# Mutations in a nanobody directed at a RelE/ParE family toxin

The starting design was a nanobody (VHH) that sat with all three CDR loops against a mostly helical face of its target, a type II toxin-antitoxin system RelE/ParE family toxin from Isosphaeraceae. All structures and binding effects described here were computed, not measured.

Target sequence: MKYRVVVTARARADAVEAFRWMFERSPDAAARWYVGLEKAIAALAETPMRHPVAEEESEHLGIPLRQMLYGRRRGVHRILFSIEHDVVTLHFIRHGAQGPIEH

Starting design: DVQLVESGGGSVQAGGSLRLSCAASGRTSDILVMAWFRQAPGKEREFVVAILLQDGTTSYADSVKGRFTISVDNAKDTVYLQMNSLKPEDTAVYYCAALRPGLGVSGKARYWGLGTQVTVSS

In silico complex, binder last:
Amino acid sequence: MKYRVVVTARARADAVEAFRWMFERSPDAAARWYVGLEKAIAALAETPMRHPVAEEESEHLGIPLRQMLYGRRRGVHRILFSIEHDVVTLHFIRHGAQGPIEH
Amino acid sequence: DVQLVESGGGSVQAGGSLRLSCAASGRTSDILVMAWFRQAPGKEREFVVAILLQDGTTSYADSVKGRFTISVDNAKDTVYLQMNSLKPEDTAVYYCAALRPGLGVSGKARYWGLGTQVTVSS
């Protein structure tokens, strides 16, 4: 089954904010990161259920969320998404260094 | 689905100035970064400068800092490169590039113009 992937305004803003932070350090690295992010997000159209449930975030926000890890080392980001019918919706993209949800 | 057209290239004497333009057309509202690259004969394409369109953050290659300035006319989706104190080493084909993230939709993430020649005589 192939899913339609939708990115919320919040998740898009999160991606742009992360990109801006990296851009100030290296535009080339930031561009590669963003292209890779797009590919990782598009891959959620295939078997999104293989990614683990984000239990703390799901309970805190009242939404059944899963997480996908993207990146390496200190640049790891958590992509938080939900699945409903044949639609994958990205809600947040958070820095790995942020840890659990902090409102 | 984004087209980039450079203009403003030409020949100048060392110490001179040129202003390059890059006009973006098509699906331009989502463009995140506009950039200039250059390629001299026998060399690989190298980064010159980029601007993040949301807040105007810029990053310049060390070799052009203080001499080149990037600016944007958002109303026309046009990026400019003001090149001052030109040196023979600045001779290259200059390419405009754009990063337009798709984030779950189809389409290219990066776009390139065809380039414009800049020649600096000593």

Residues are numbered sequentially along each chain, not by an antibody scheme. Binder Leu32, Val33, Leu52 and Leu99 gathered around target Phe19. CDR2 covered target Phe23, and its Asp55 formed a salt bridge with target Arg20. In CDR3, Pro101 lay against target Tyr34, while Leu103 reached among target Val7, Arg12, Tyr34, Leu37 and Glu38.

## Trial 1: L32Y/Q54V

Predicted binding was weaker with L32Y/Q54V. Binder Leu32, in CDR1, had contacted target Val16, Phe19 and Tyr34, whereas Gln54, in CDR2, only grazed that valine. The variant could not be placed reliably, and the two effects could not be separated.

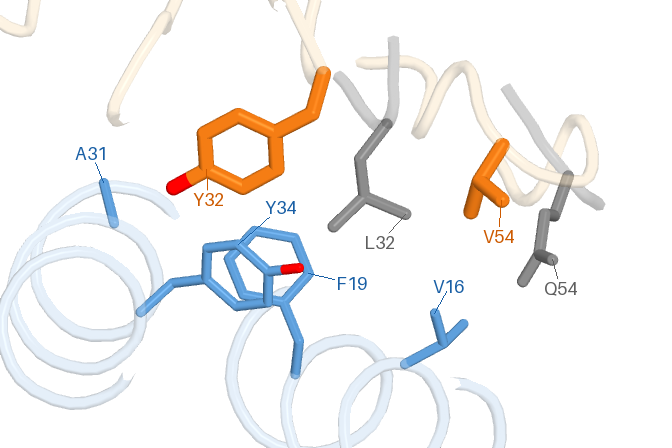
L32Y/Q54V near target Val16, Phe19, Ala31 and Tyr34, with old side chains gray, new ones orange and target residues blue. Throughout, dashed lines are the polar contacts of just the one model drawn; only those that persist from model to model count as bonds in the text.

## Trial 2: L32Y

L32Y alone was inferior by the score to the starting design. No dependable pose emerged, but tyrosine's larger ring may have fitted poorly where leucine met target Val16, Phe19 and Tyr34 in this design.

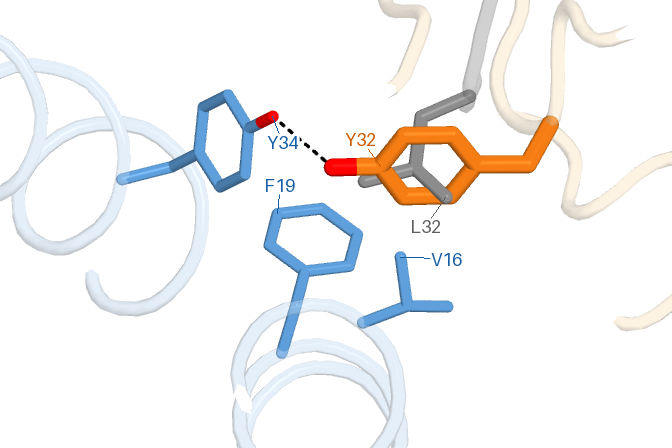
L32Y beside target Val16, Phe19 and Tyr34.

## Trial 3: L32Q

L32Q was predicted to be harmful. Glutamine is close to leucine in size, but its polar amide is costly to bury, plausibly so against target Val16, Phe19 and Tyr34. The binder's position became uncertain.

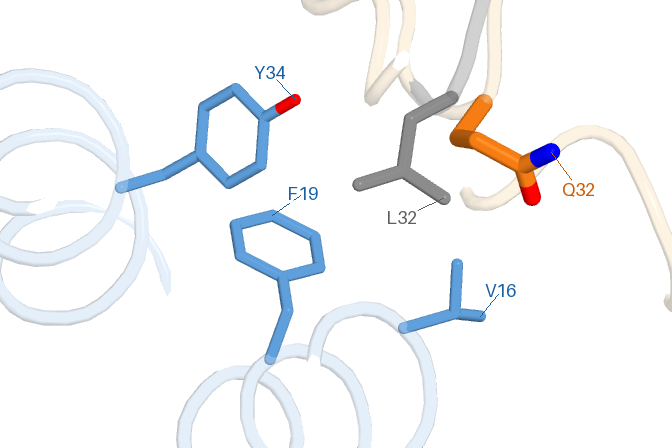
L32Q with target Val16, Phe19 and Tyr34.

## Trial 4: L32P/L99F/P101S

L32P/L99F/P101S was expected to hurt binding. It altered three nonpolar binder residues that together covered target Val16, Phe19 and Tyr34, and gave no reliable complex. Adding one proline and removing another might also have reshaped CDR1 and CDR3.

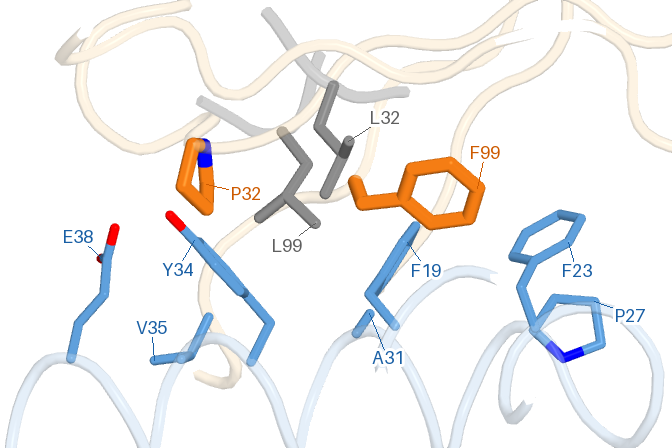
L32P/L99F amid target residues including Phe19, Phe23 and Tyr34.

## Trial 5: L99I

L99I weakened predicted binding. Binder Leu99, in CDR3, had rested on target Phe19, and its replacement could not be located with confidence. Isoleucine is similarly hydrophobic but branches nearer the backbone, which suggested that shape mattered here.

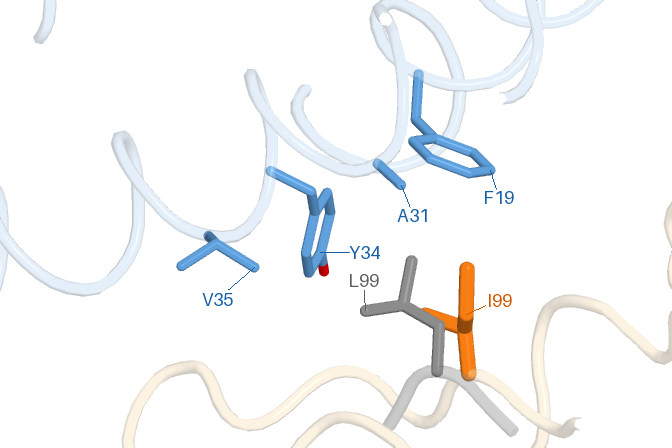
L99I near target Phe19, Ala31, Tyr34 and Val35.

## Trial 6: L32R/P101A

L32R/P101A was inferior by the score, so the starting sequence remained the working design. The pose was unresolved. Placing a charge beside target Val16 and Phe19 could have been responsible, as could losing the proline ring against target Tyr34.

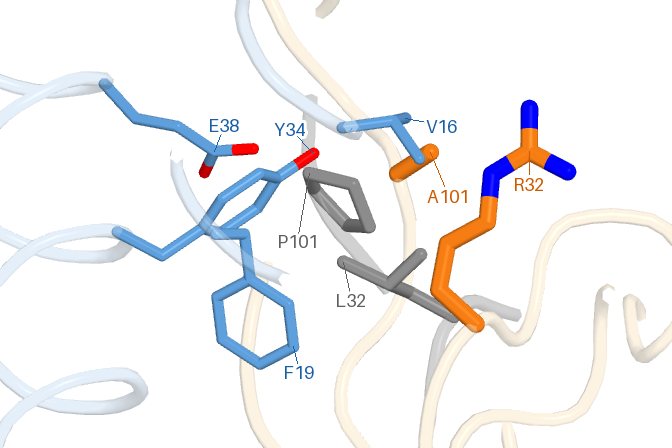
L32R/P101A with target Val16, Phe19, Tyr34 and Glu38.

## Trial 7: P101I/R110E

Predicted binding was stronger with P101I/R110E, which became the working design. Binder Ile101 kept proline's contact with target Tyr34 and also reached target Val16. Binder Glu110 lay against target Val35 as arginine had, and binder Ala109 gained contact with target Glu38. Wider hydrophobic coverage was a plausible cause, although the charge reversal may have contributed.

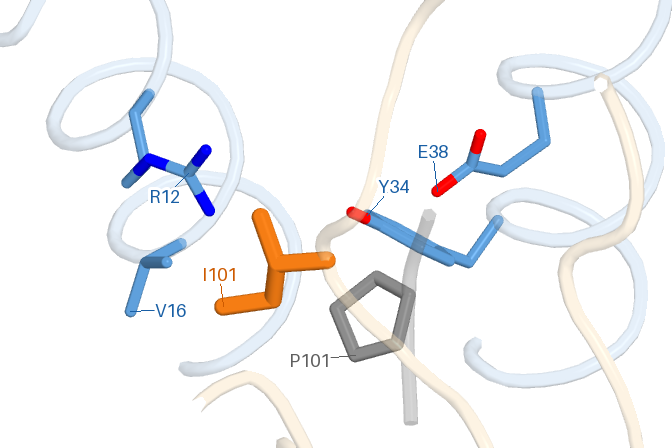
P101I beside target Arg12, Val16, Tyr34 and Glu38.

## Trial 8: L32Y

L32Y, made on the new working design, was predicted to be helpful and was retained. Tyrosine contacted target Val16 and Phe19, as leucine had. Binder Ile101 gained target Phe19, and binder Leu103 added a backbone hydrogen bond to target Tyr34. Binder Leu52 and Thr57 lost target Phe19 and Phe23, respectively.

The reversal from trial 2 showed that the outcome depended on P101I/R110E. After that pair, binder Leu32 no longer packed against target Tyr34, so a local shift may have made room for the ring.

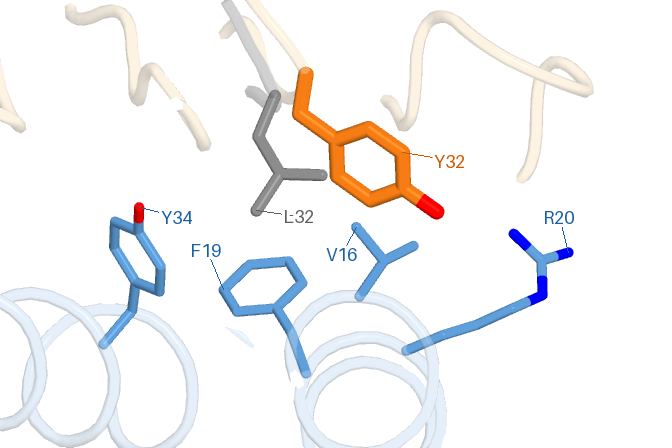
L32Y among target Val16, Phe19, Arg20 and Tyr34.

## Trial 9: Y32R/D55G/L103I

Y32R/D55G/L103I was expected to hurt binding greatly. It removed the binder's ring on target Val16 and Phe19, eliminated the carboxylate paired with target Arg20, and reshaped the side chain lodged among target Val7, Arg12, Ala15, Tyr34, Leu37 and Ile41. Any of these could have mattered, and no trustworthy structure was obtained.

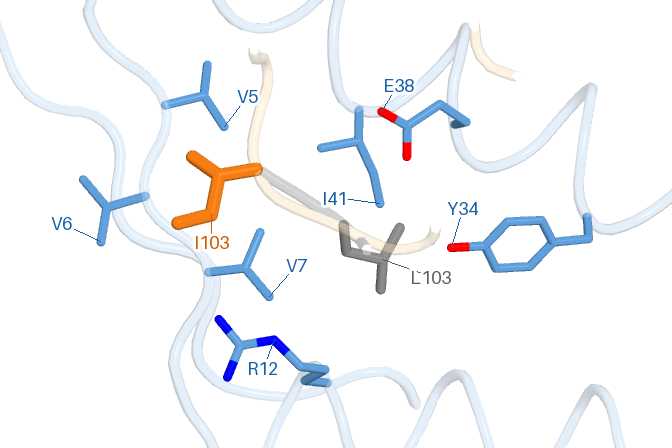
L103I near target residues including Val7, Arg12, Tyr34 and Ile41.

## Trial 10: L99G

L99G made predicted binding much weaker. In the working design, binder Leu99 spanned target Phe19, Ala31 and Tyr34. Glycine probably left a hydrophobic gap and loosened CDR3, though the variant's placement was too uncertain to show this.

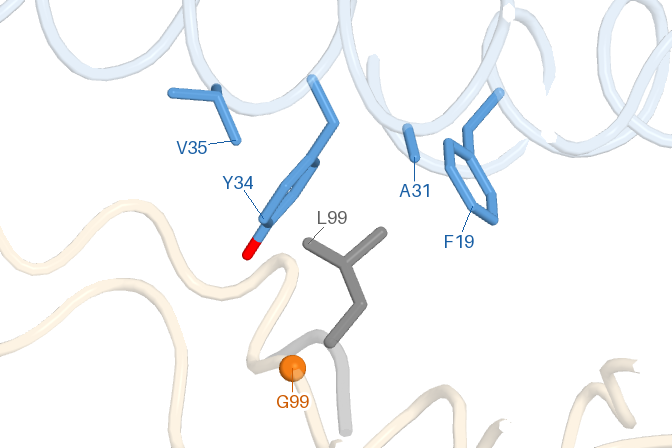
L99G with target Phe19, Ala31, Tyr34 and Val35.

## Trial 11: A50L/V105Y

A50L/V105Y was far inferior by the score. In CDR2, Ala50 had touched target Phe23, and leucine reached target Arg20 as well, but the binder adopted a different pose. In CDR3, Val105 had brushed target Arg12, while tyrosine found no consistent partner. The bulkier leucine may have displaced the binder, but it was not tested alone.

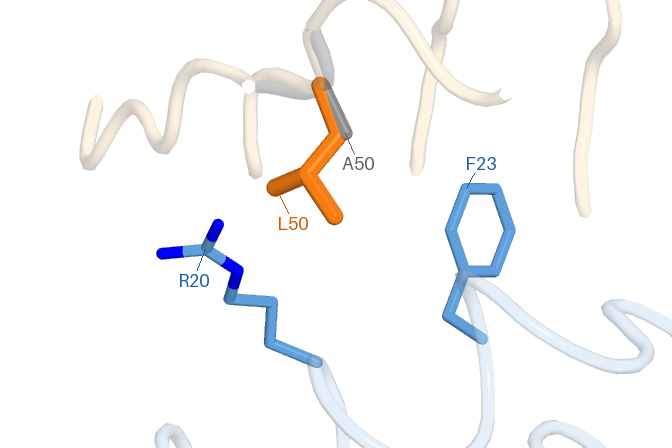
A50L beside target Arg20 and Phe23, with the old binder overlaid on the new pose.

## Trial 12: L52V/L99F

L52V/L99F was predicted to be very harmful, and no pose was well supported. Valine may have been too short to preserve binder Leu52's contacts with target Arg20 and Phe23. Phenylalanine may also have crowded the space that binder Leu99 filled between target Phe19, Ala31 and Tyr34.

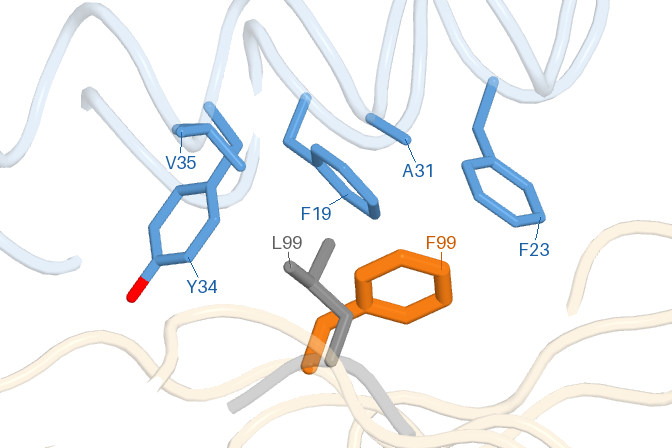
L99F near target Phe19, Phe23, Ala31, Tyr34 and Val35.

## Trial 13: L103V

Predicted binding was much weaker with L103V. Binder Leu103 had filled a pocket between the target's helices and its strand residue Val7, with backbone hydrogen bonds to target Tyr34 and Glu38. The shorter, beta-branched valine presumably could not reach as deeply, and the binder lost its well-defined placement.

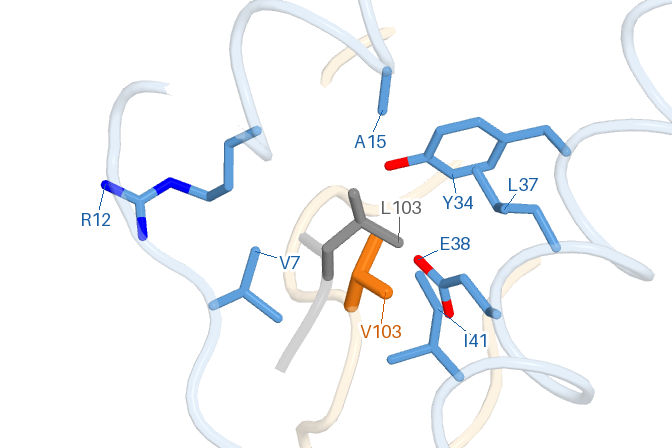
L103V among target residues including Val7, Ala15, Tyr34 and Leu37.

## Trial 14: G104D

G104D was predicted to be harmless but offered no clear gain, and it was not kept. Binder Gly104 had skimmed target Val5 and Val7, and aspartate made only marginal contact with target Glu38. This CDR3 position was probably peripheral enough to tolerate a charge.

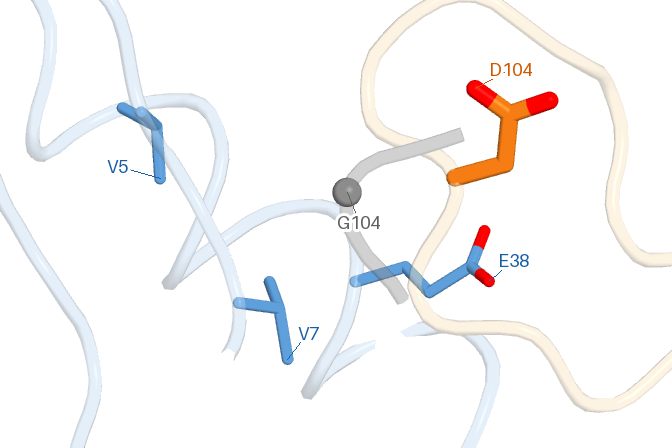
G104D near target Val5, Val7 and Glu38.

## Trial 15: Y32Q/L103F

Y32Q/L103F was far inferior by the score and yielded no credible pose. Glutamine withdrew the binder's aromatic surface from target Val16 and Phe19, while phenylalanine may have been too broad for the pocket around binder Leu103. Their separate costs were unknown.

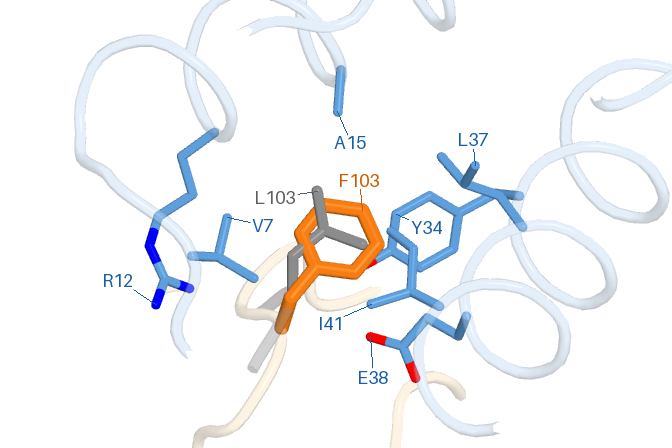
L103F among target residues including Val7, Ala15, Tyr34 and Ile41.

## Trial 16: V33A/Q54E/A109P

Predicted binding was much stronger with V33A/Q54E/A109P, and all three mutations entered the working design. Binder Gln54 had scarcely reached target Arg20, whereas glutamate formed a salt bridge with it. Binder Pro109 kept alanine's contacts with target Tyr34 and Glu38 and added target Val35, perhaps also stiffening CDR3.

Binder Ala33 gave up valine's contact with target Phe19, while binder Phe37 and Ala50 gained target Asp28 and Pro27, respectively. The smaller side chain may have let the nanobody settle closer, but no mutation could be credited individually.

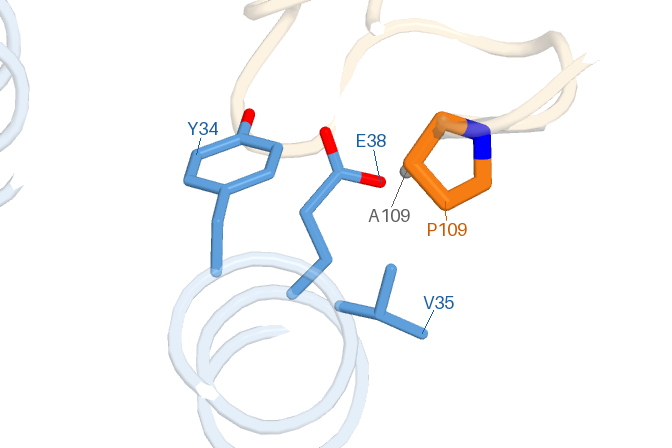
A109P beside target Tyr34, Val35 and Glu38.

## Trial 17: T57I/L103R

T57I/L103R was expected to hurt binding severely and was not retained. Binder Thr57 had only lightly touched target Arg20 and Phe23, whereas binder Leu103 nestled against target Val7, Arg12, Ala15 and Tyr34. Putting a positive charge in that largely nonpolar pocket, beside an arginine, seemed the likelier cause, though the pose was uncertain and neither mutation was isolated.

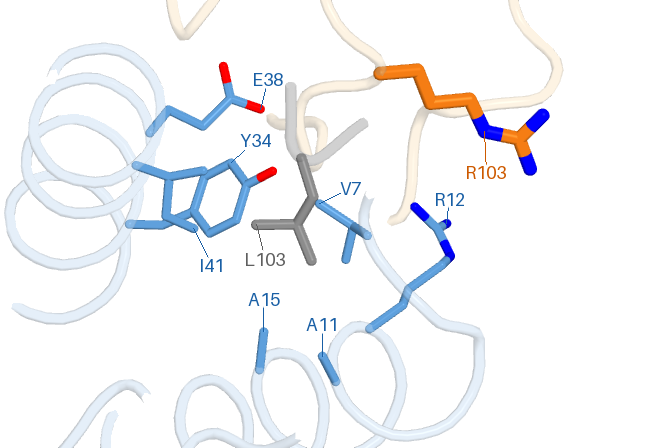
L103R overlaid on the earlier design's pose, near target residues including Val7, Arg12, Ala15 and Tyr34.

## The final design and what the target favors

The best design came from trial 16 and carried L32Y/V33A/Q54E/P101I/A109P/R110E. It was far superior by the score to the starting design, and its interface was modelled with confidence.

Final design: DVQLVESGGGSVQAGGSLRLSCAASGRTSDIYAMAWFRQAPGKEREFVVAILLEDGTTSYADSVKGRFTISVDNAKDTVYLQMNSLKPEDTAVYYCAALRIGLGVSGKPEYWGLGTQVTVSS

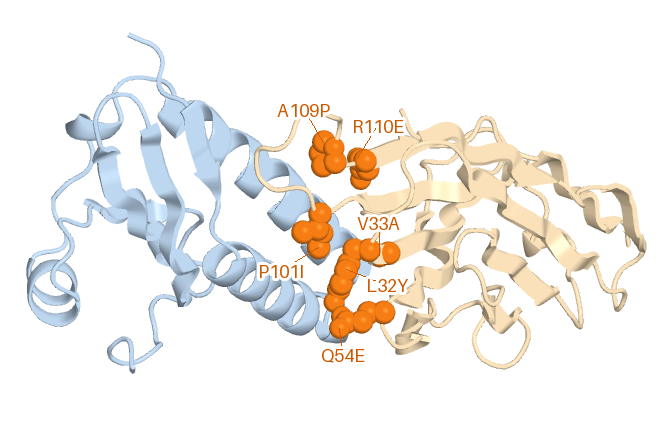
The final complex, with the target pale blue, the binder pale orange and side chains that differ from the start as orange spheres.

The predictions favored close hydrophobic coverage of target Val16, Phe19 and Tyr34, shared among binder Tyr32, Leu99 and Ile101, with the tyrosine preferred only once P101I/R110E was present. They also favored leucine at binder position 103, its side chain in the pocket by target Val7 and Ala15, supported by backbone hydrogen bonds to target Tyr34 and Glu38.

Around this core, the preferred design paired acidic binder residues 54 and 55 with target Arg20, covered target Phe23 with the binder's small Ala50 and nonpolar Leu52, and set binder Pro109 against target Val35.

The predictions argued against shortened or beta-branched side chains at binder positions 99 and 103, and against glutamine at 32. Combined mutations suggested, less firmly, avoiding aromatic rings at binder positions 99 and 103, arginine at 32 or 103, and added bulk at 50.